A binder for this site on Cas2, a CRISPR-associated endoribonuclease from Actinomycetes, has to fit helices against a sheet of strands that mixes nonpolar, aromatic and charged side chains. Which side chains should an 85-residue minibinder offer in return? Nothing here is measured in a laboratory: every structure and outcome is a computed prediction.

Target sequence: MYVIVVYDTAANRNPKILRTCRQYLHHVQRSVFEGNLSDAQLRRFRSAVDKAIDASYDSVLVYTFPPGTTGQRQEWGRSQPSPSDIL

Starting binder: SIIVMMRLLRLFVRFLDAVVEGSTKKIRRTLRMMRNLVEKNAETPEVRRLARQLKKKGEEFLRKGTLESLREFVTVVLKLLIAFD

This is the structural model for those sequences.
Amino acid sequence: MYVIVVYDTAANRNPKILRTCRQYLHHVQRSVFEGNLSDAQLRRFRSAVDKAIDASYDSVLVYTFPPGTTGQRQEWGRSQPSPSDIL
Amino acid sequence: SIIVMMRLLRLFVRFLDAVVEGSTKKIRRTLRMMRNLVEKNAETPEVRRLARQLKKKGEEFLRKGTLESLREFVTVVLKLLIAFD
Repeated sequence: MYVIVVYDTAANRNPKILRTCRQYLHHVQRSVFEGNLSDAQLRRFRSAVDKAIDASYDSVLVYTFPPGTTGQRQEWGRSQPSPSDIL
Repeated sequence: SIIVMMRLLRLFVRFLDAVVEGSTKKIRRTLRMMRNLVEKNAETPEVRRLARQLKKKGEEFLRKGTLESLREFVTVVLKLLIAFD
């Protein structure tokens, strides 16, 4: 499945998030990563991100697209309003 | 400019939300907004080329609606985010 990860500037203060994302995805720039993950890789990625984030500060926005364009939006870590509502 | 890059990133997230929601109207709106922002700020030959590709790949995604057309469009957006950073 195709995966896009976006996180805000506060998440850039946590280098563990950056390192974890680089292990699973292609680093495009600053806070954006993309790549293809199997279901098993996505579960491992989720677990690794959960260990890396500080739930008090960090929020990681994850879009997943299985074959086709019926995608899913997930927010890992601190719950926040939709980025489209804030930005 | 970092300001332009941040505006494009915000519009890109709105586009992804629209795709996940399945709203053709919001998809079309966000594609238009991204195209206008990029064209307004296309000051180099590279950015002008990417602006043309952004329009082309956005139209292809609207027509095809496939994962491949989505990925091709996203690739252009990501190159633009780098170019504006």

The binder meets the target mainly through helices 1 and 4. Each variant is made from the running best, initially the starting binder, and compared with it.

## Variant 1: R52->K

Q: Binder R52, in helix 3, has no stable contact with the target. Would R52->K disrupt predicted binding?

A: No, predicted binding looks undisturbed. K52 also makes no stable contact, and keeping a positive charge away from the interface probably changes little. Binder I82 loses contact with target Q29 at no evident cost. The substitution is not kept.

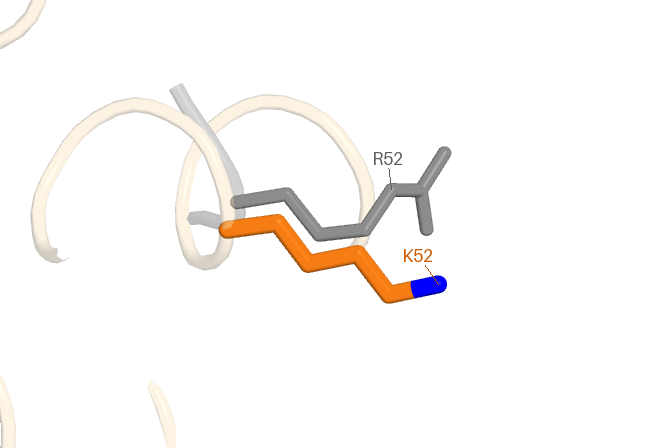
R52->K, with the old side chain gray and the new one orange; target residues, blue in close-ups, are too distant to appear here. These views use one predicted model apiece and draw its polar contacts as dashes; a bond that most other predictions lack is treated as absent in the text.

## Variant 2: L16->W

Q: Binder L16, in helix 1, rests against target I4 and Y63. Could you tell me whether L16->W improves predicted affinity?

A: No, predicted affinity drops sharply, and the binder cannot be placed reliably. Tryptophan's double ring is probably too large for the space leucine fills.

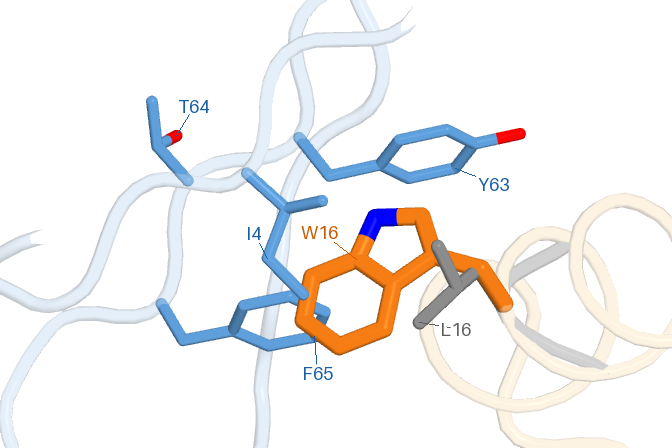
L16->W laid onto the earlier pose, with target I4, Y63 and F65.

## Variant 3: L67->Y/I82->V

Q: In helix 4, binder L67 touches target Y2 and F65, while binder I82 touches target V28 and Q29. Does L67->Y/I82->V reduce predicted affinity?

A: No, it raises predicted affinity, and both substitutions enter the running best. Y67 lies against target P66 and P67, V82 retains only target V28, and binder V74 gains contact with target Y2. Aromatic rings stack well on prolines, which may explain the gain, but neither substitution is tested alone.

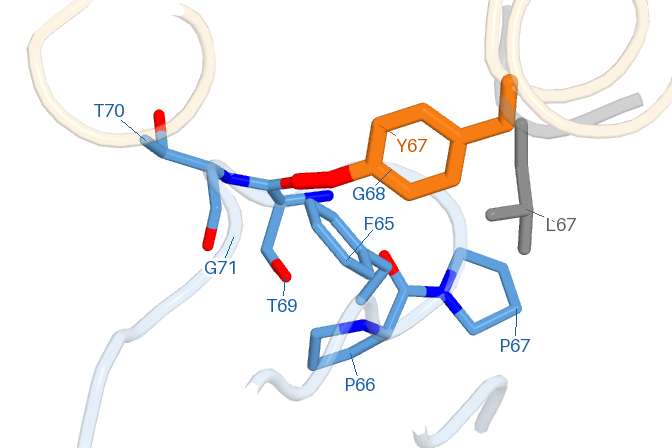
L67->Y, with target F65, P66 and P67.

## Variant 4: I2->M/L16->R

Q: In helix 1, binder I2 grazes target R30, and binder L16 now meets target I4, Y63 and F65. Would I2->M/L16->R hurt the binder's modelled grip?

A: Yes, predicted binding weakens greatly, with no dependable bound arrangement. Burying arginine's charge among nonpolar and aromatic groups is the likelier problem, although M2 may contribute.

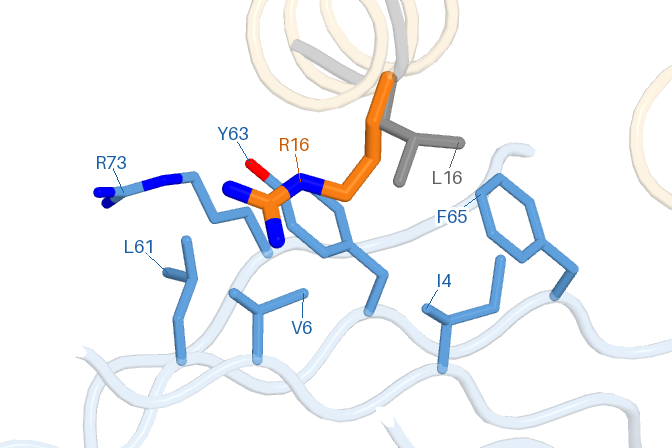
L16->R laid onto the earlier pose, with target I4, Y63 and F65.

## Variant 5: D17->L

Q: Binder D17, in helix 1, touches and hydrogen-bonds to target Y63 and forms a salt bridge with target R73. Would D17->L disrupt predicted binding?

A: Yes, predicted binding is severely disrupted, and the binder's placement becomes uncertain. Leucine's side chain can neither accept a hydrogen bond nor pair with a positive charge, which probably accounts for the loss.

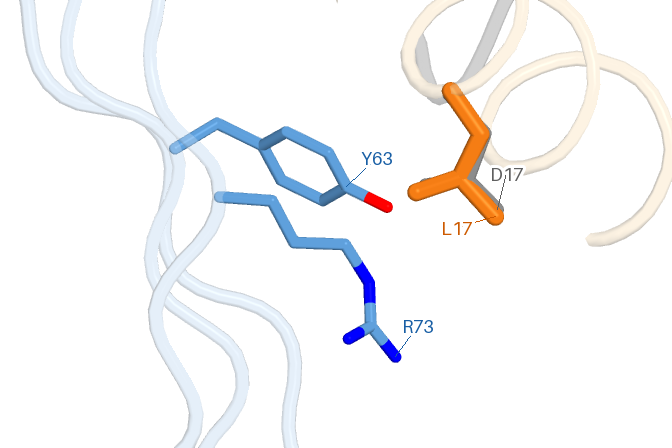
D17->L laid onto the earlier pose, with target Y63 and R73.

## Variant 6: F12->L

Q: Binder F12, in helix 1, leans on target I4. I'd be obliged to know whether F12->L improves predicted affinity.

A: No, predicted affinity drops. L12 makes no lasting target contact. Leucine preserves the nonpolar character but apparently lacks the ring's reach.

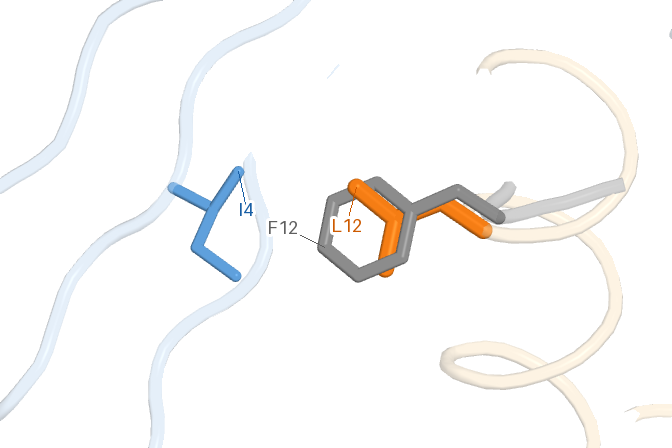
F12->L, with target I4.

## Variant 7: L9->F

Q: Binder L9, in helix 1, sits against target V32. Does L9->F reduce computed affinity?

A: Yes, it greatly reduces computed affinity. F9 meets target V6 instead, while binder L16 loses target F65 and binder L78 loses target E34. Losses on both helices suggest that the bulkier ring shifts how the whole binder sits.

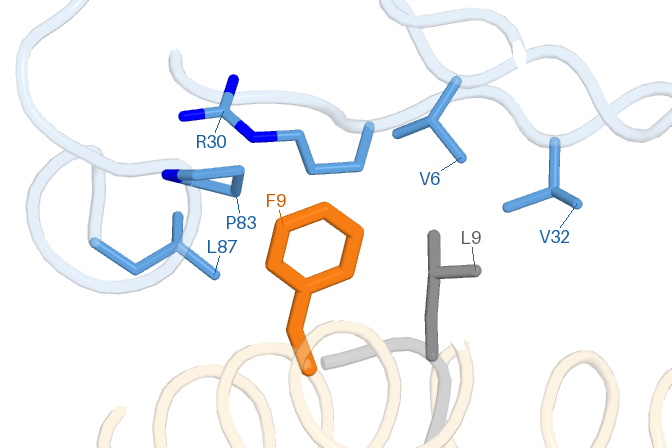
L9->F, with target V6, R30 and V32.

## Variant 8: V74->A/D85->E

Q: Binder V74, in helix 4, contacts target Y2 and I4, and the binder's terminal D85 forms a salt bridge with target R30. Would V74->A/D85->E hurt the predicted grip?

A: Yes, binding is expected to weaken. A74 keeps target Y2 but loses I4. E85 only brushes target Q29 and R30, without the salt bridge, while binder M5 gains target Q29. Either reduced nonpolar packing or a misplaced charge could be responsible.

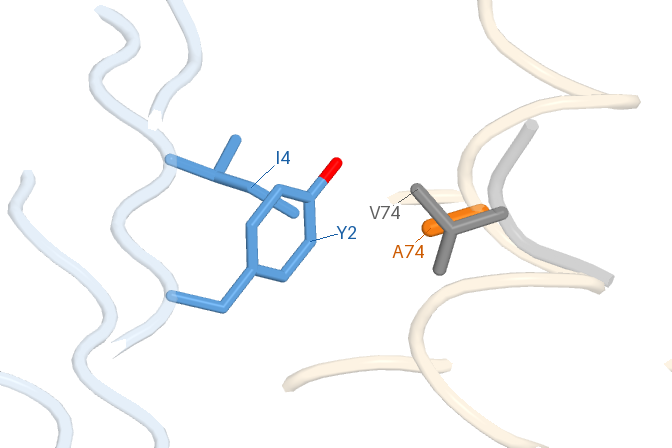
V74->A, with target Y2 and I4.

## Variant 9: L81->P

Q: Binder L81, in helix 4, only skims target Q29 in the running best. Would L81->P disrupt modelled binding?

A: Yes, modelled binding is badly disrupted, and no trustworthy complex emerges. So light a contact hardly explains this. Proline lacks the backbone hydrogen used in helical hydrogen bonds, so it probably distorts the end of helix 4.

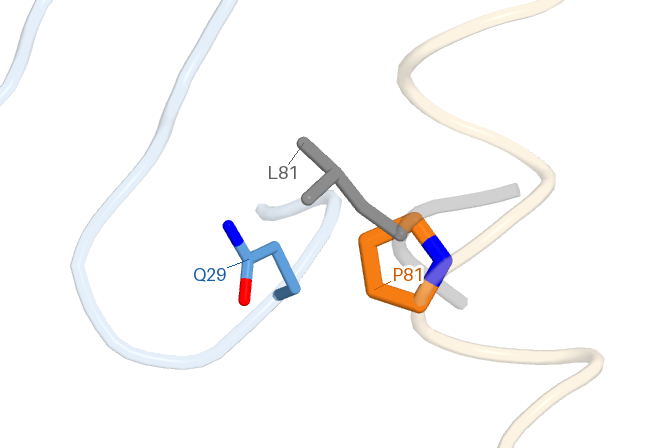
L81->P, with target Q29.

## Variant 10: V13->W/L78->F

Q: Binder V13, in helix 1, touches target V6, and binder L78, in helix 4, touches target V28 and E34. Could you say whether V13->W/L78->F improves predicted affinity?

A: No, predicted affinity falls steeply, leaving the binder without a reliable position. Both substitutions add bulk and may hold the helices off the sheet, but their effects cannot be separated.

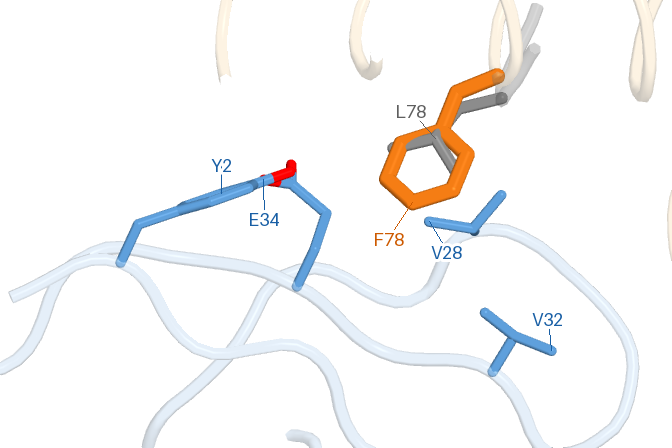
L78->F, with target V28, V32 and E34.

## Variant 11: Y67->H/L81->F

Q: In helix 4, binder Y67 rests on target P66 and P67, and binder L81 grazes target Q29. Does Y67->H/L81->F reduce predicted affinity?

A: Yes, it reduces predicted affinity greatly. H67 hydrogen-bonds to the backbone of target F65 and T69 and touches target F65 and P67, while F81 presses on target Q29. However, binder L9 loses target V32 and binder L16 loses target F65. The new contacts may come at the expense of helix 1's fit.

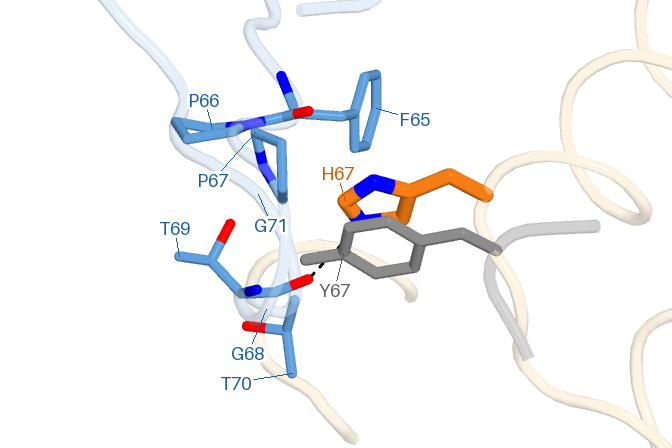
Y67->H, with target F65, P67 and T69.

## Variant 12: Y67->H

Q: Binder Y67 again starts against target P66 and P67. Would Y67->H alone hurt the modelled grip?

A: No, predicted binding holds about steady, and the running best keeps Y67. H67 only brushes target Y2, F65, P67 and G68, so close packing on the prolines seems dispensable. This points to L81->F, alone or together with histidine, as the trouble in variant 11.

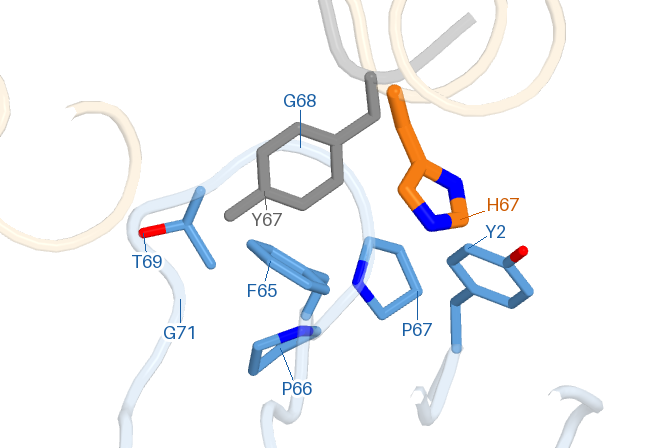
Y67->H, with target Y2, F65, P67 and G68.

## Variant 13: D17->F/V19->I

Q: In helix 1, binder D17 hydrogen-bonds to target Y63 and pairs with target R73, while binder V19 just reaches target F65. Would D17->F/V19->I disrupt predicted binding?

A: Yes, predicted binding suffers heavily, and no convincing placement remains. As in variant 5, a nonpolar side chain cannot supply aspartate's polar interactions. That is the likely cause, though I19 is not tested separately.

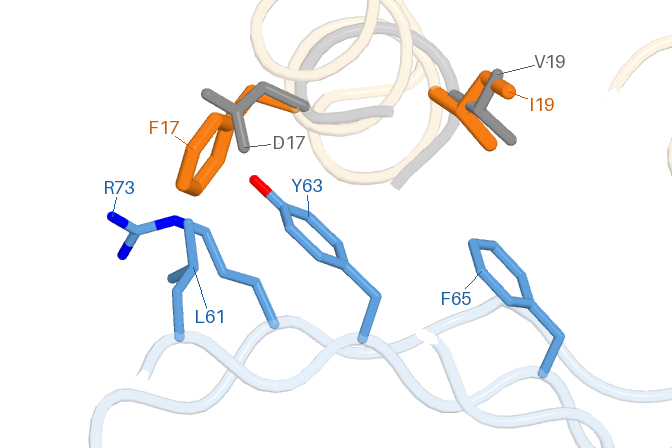
D17->F/V19->I laid onto the earlier pose, with target Y63, F65 and R73.

## Variant 14: F12->Y/L78->R

Q: Binder F12 meets target I4 from helix 1, and binder L78 meets target V28 and E34 from helix 4. Would you kindly tell me whether F12->Y/L78->R improves computed affinity?

A: No, computed affinity plunges, and the bound arrangement is uncertain. Arginine might seem a partner for target E34, but both substitutions bring polar groups toward nonpolar surface. Either could lose its surrounding water without adequate compensation.

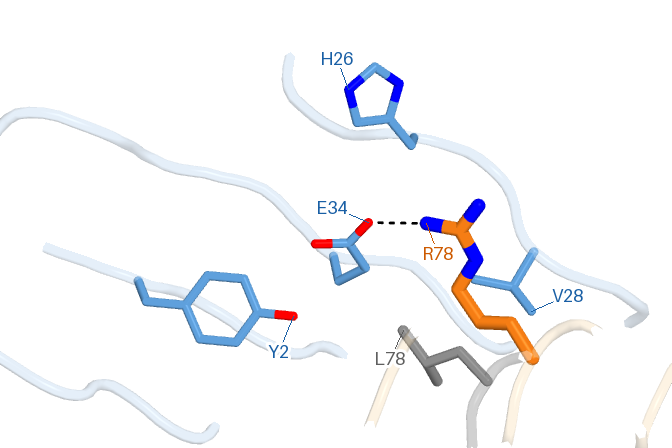
L78->R, with target Y2, H26, V28 and E34.

## Variant 15: Y67->S/L70->Y

Q: In helix 4, binder Y67 contacts target P66 and P67, and binder L70 contacts target F65. Does Y67->S/L70->Y reduce predicted affinity?

A: Yes, it sharply reduces predicted affinity, with no reliable complex to inspect. Serine removes the ring at 67, and tyrosine may bury an unpaired hydroxyl at 70. Either or both could matter.

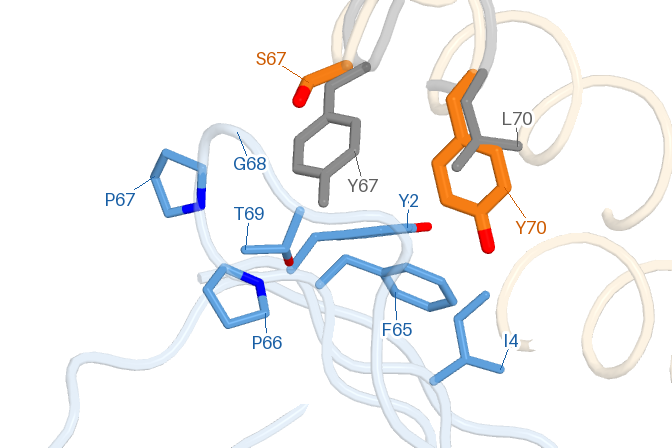
Y67->S/L70->Y, with target Y2, F65, P66 and P67.

## Variant 16: F12->I/V13->M

Q: In helix 1, binder F12 and V13 lie against target I4 and V6, respectively. Would F12->I/V13->M hurt the predicted grip?

A: Yes, binding is predicted to weaken greatly. I12, like leucine before it, has no stable target contact. M13 makes a backbone hydrogen bond to target Y63 but loses the packing on target V6. Giving up nonpolar packing probably hurts, though each substitution's share is unknown.

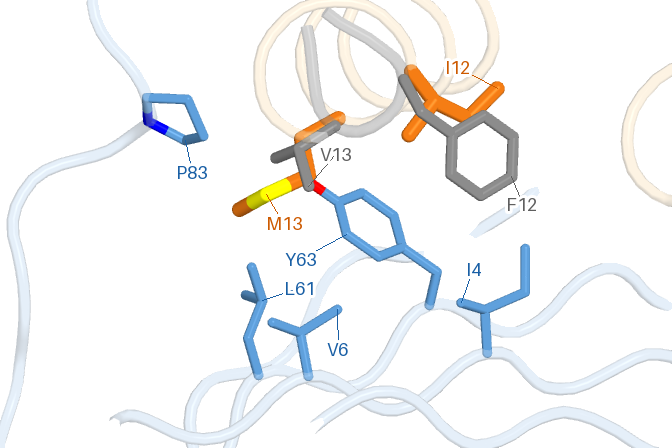
F12->I/V13->M, with target I4, V6 and Y63.

## Variant 17: V13->E

Q: Binder V13 offers target V6 a small nonpolar partner on helix 1. Would V13->E disrupt modelled binding?

A: Yes, modelled binding is severely disrupted. E13 only grazes target V6 and Y63. Glutamate probably brings an unpaired charge into a spot suited to compact hydrocarbon.

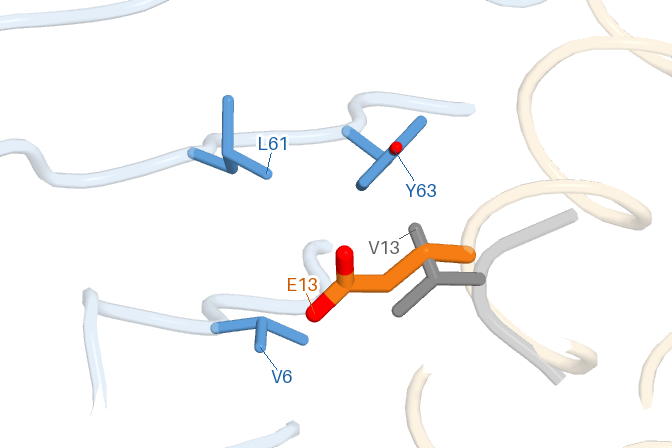
V13->E, with target V6, L61 and Y63.

## Variant 18: L70->F

Q: Binder L70, in helix 4, rests against target F65. Could you tell me whether L70->F improves predicted affinity?

A: Yes, predicted affinity improves, and F70 joins the running best. Its partner is still target F65, so the gain may come from fuller contact between two aromatic rings. Phenylalanine also lacks the hydroxyl of variant 15's tyrosine, although the accompanying serine clouds that comparison.

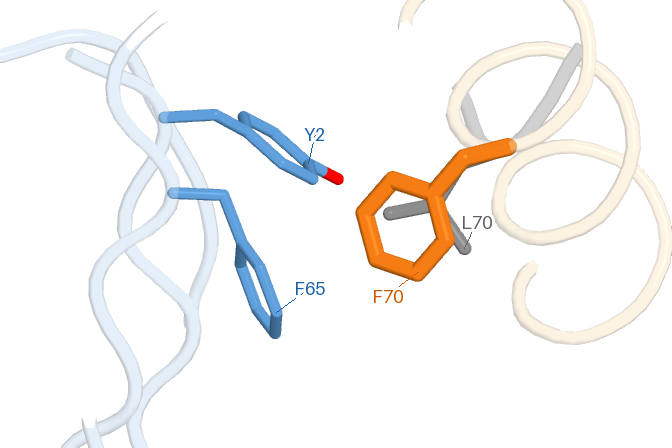
L70->F, with target Y2 and F65.

## The resulting binder

The best design overall carries L67->Y/L70->F/I82->V and is predicted to bind far better than the start, with a confidently modelled interface.

Final binder: SIIVMMRLLRLFVRFLDAVVEGSTKKIRRTLRMMRNLVEKNAETPEVRRLARQLKKKGEEFLRKGTYESFREFVTVVLKLLVAFD

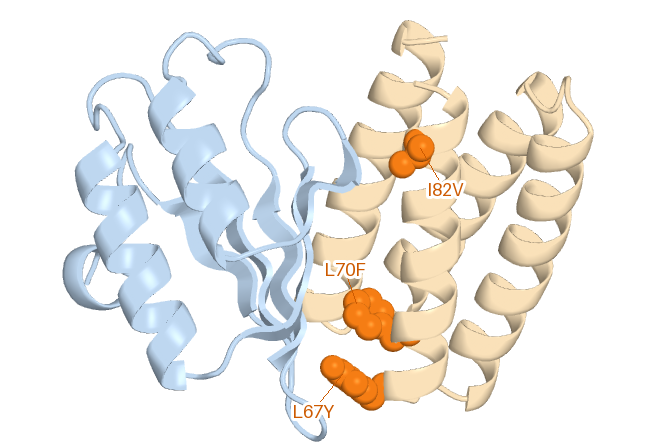
The whole final complex, with the target pale blue, the binder pale orange and the side chains that differ from the start as orange spheres.

## What this target wants

On helix 1, the predictions favor nonpolar side chains of closely matched size: binder L9 against target V6 and V32, F12 reaching target I4, a compact V13, and L16 among target I4, Y63 and F65. Beside them, they favor aspartate at binder position 17, serving both target Y63 and R73.

On helix 4, they favor phenylalanine at binder position 70 against target F65, and accept tyrosine or histidine at 67. Binder V74, L78, V82 and the D85 salt bridge to target R30 extend the interface, though these positions are varied only in pairs. Binder M5, V20 and R71 also contact the target, but their preferences are untested.

The predictions argue against extra bulk at binder positions 9 and 16, a shorter side chain at 12, negative charge at 13, a nonpolar residue at 17 and proline at 81. Less directly, they also discourage arginine at 16 or 78 and phenylalanine at 81.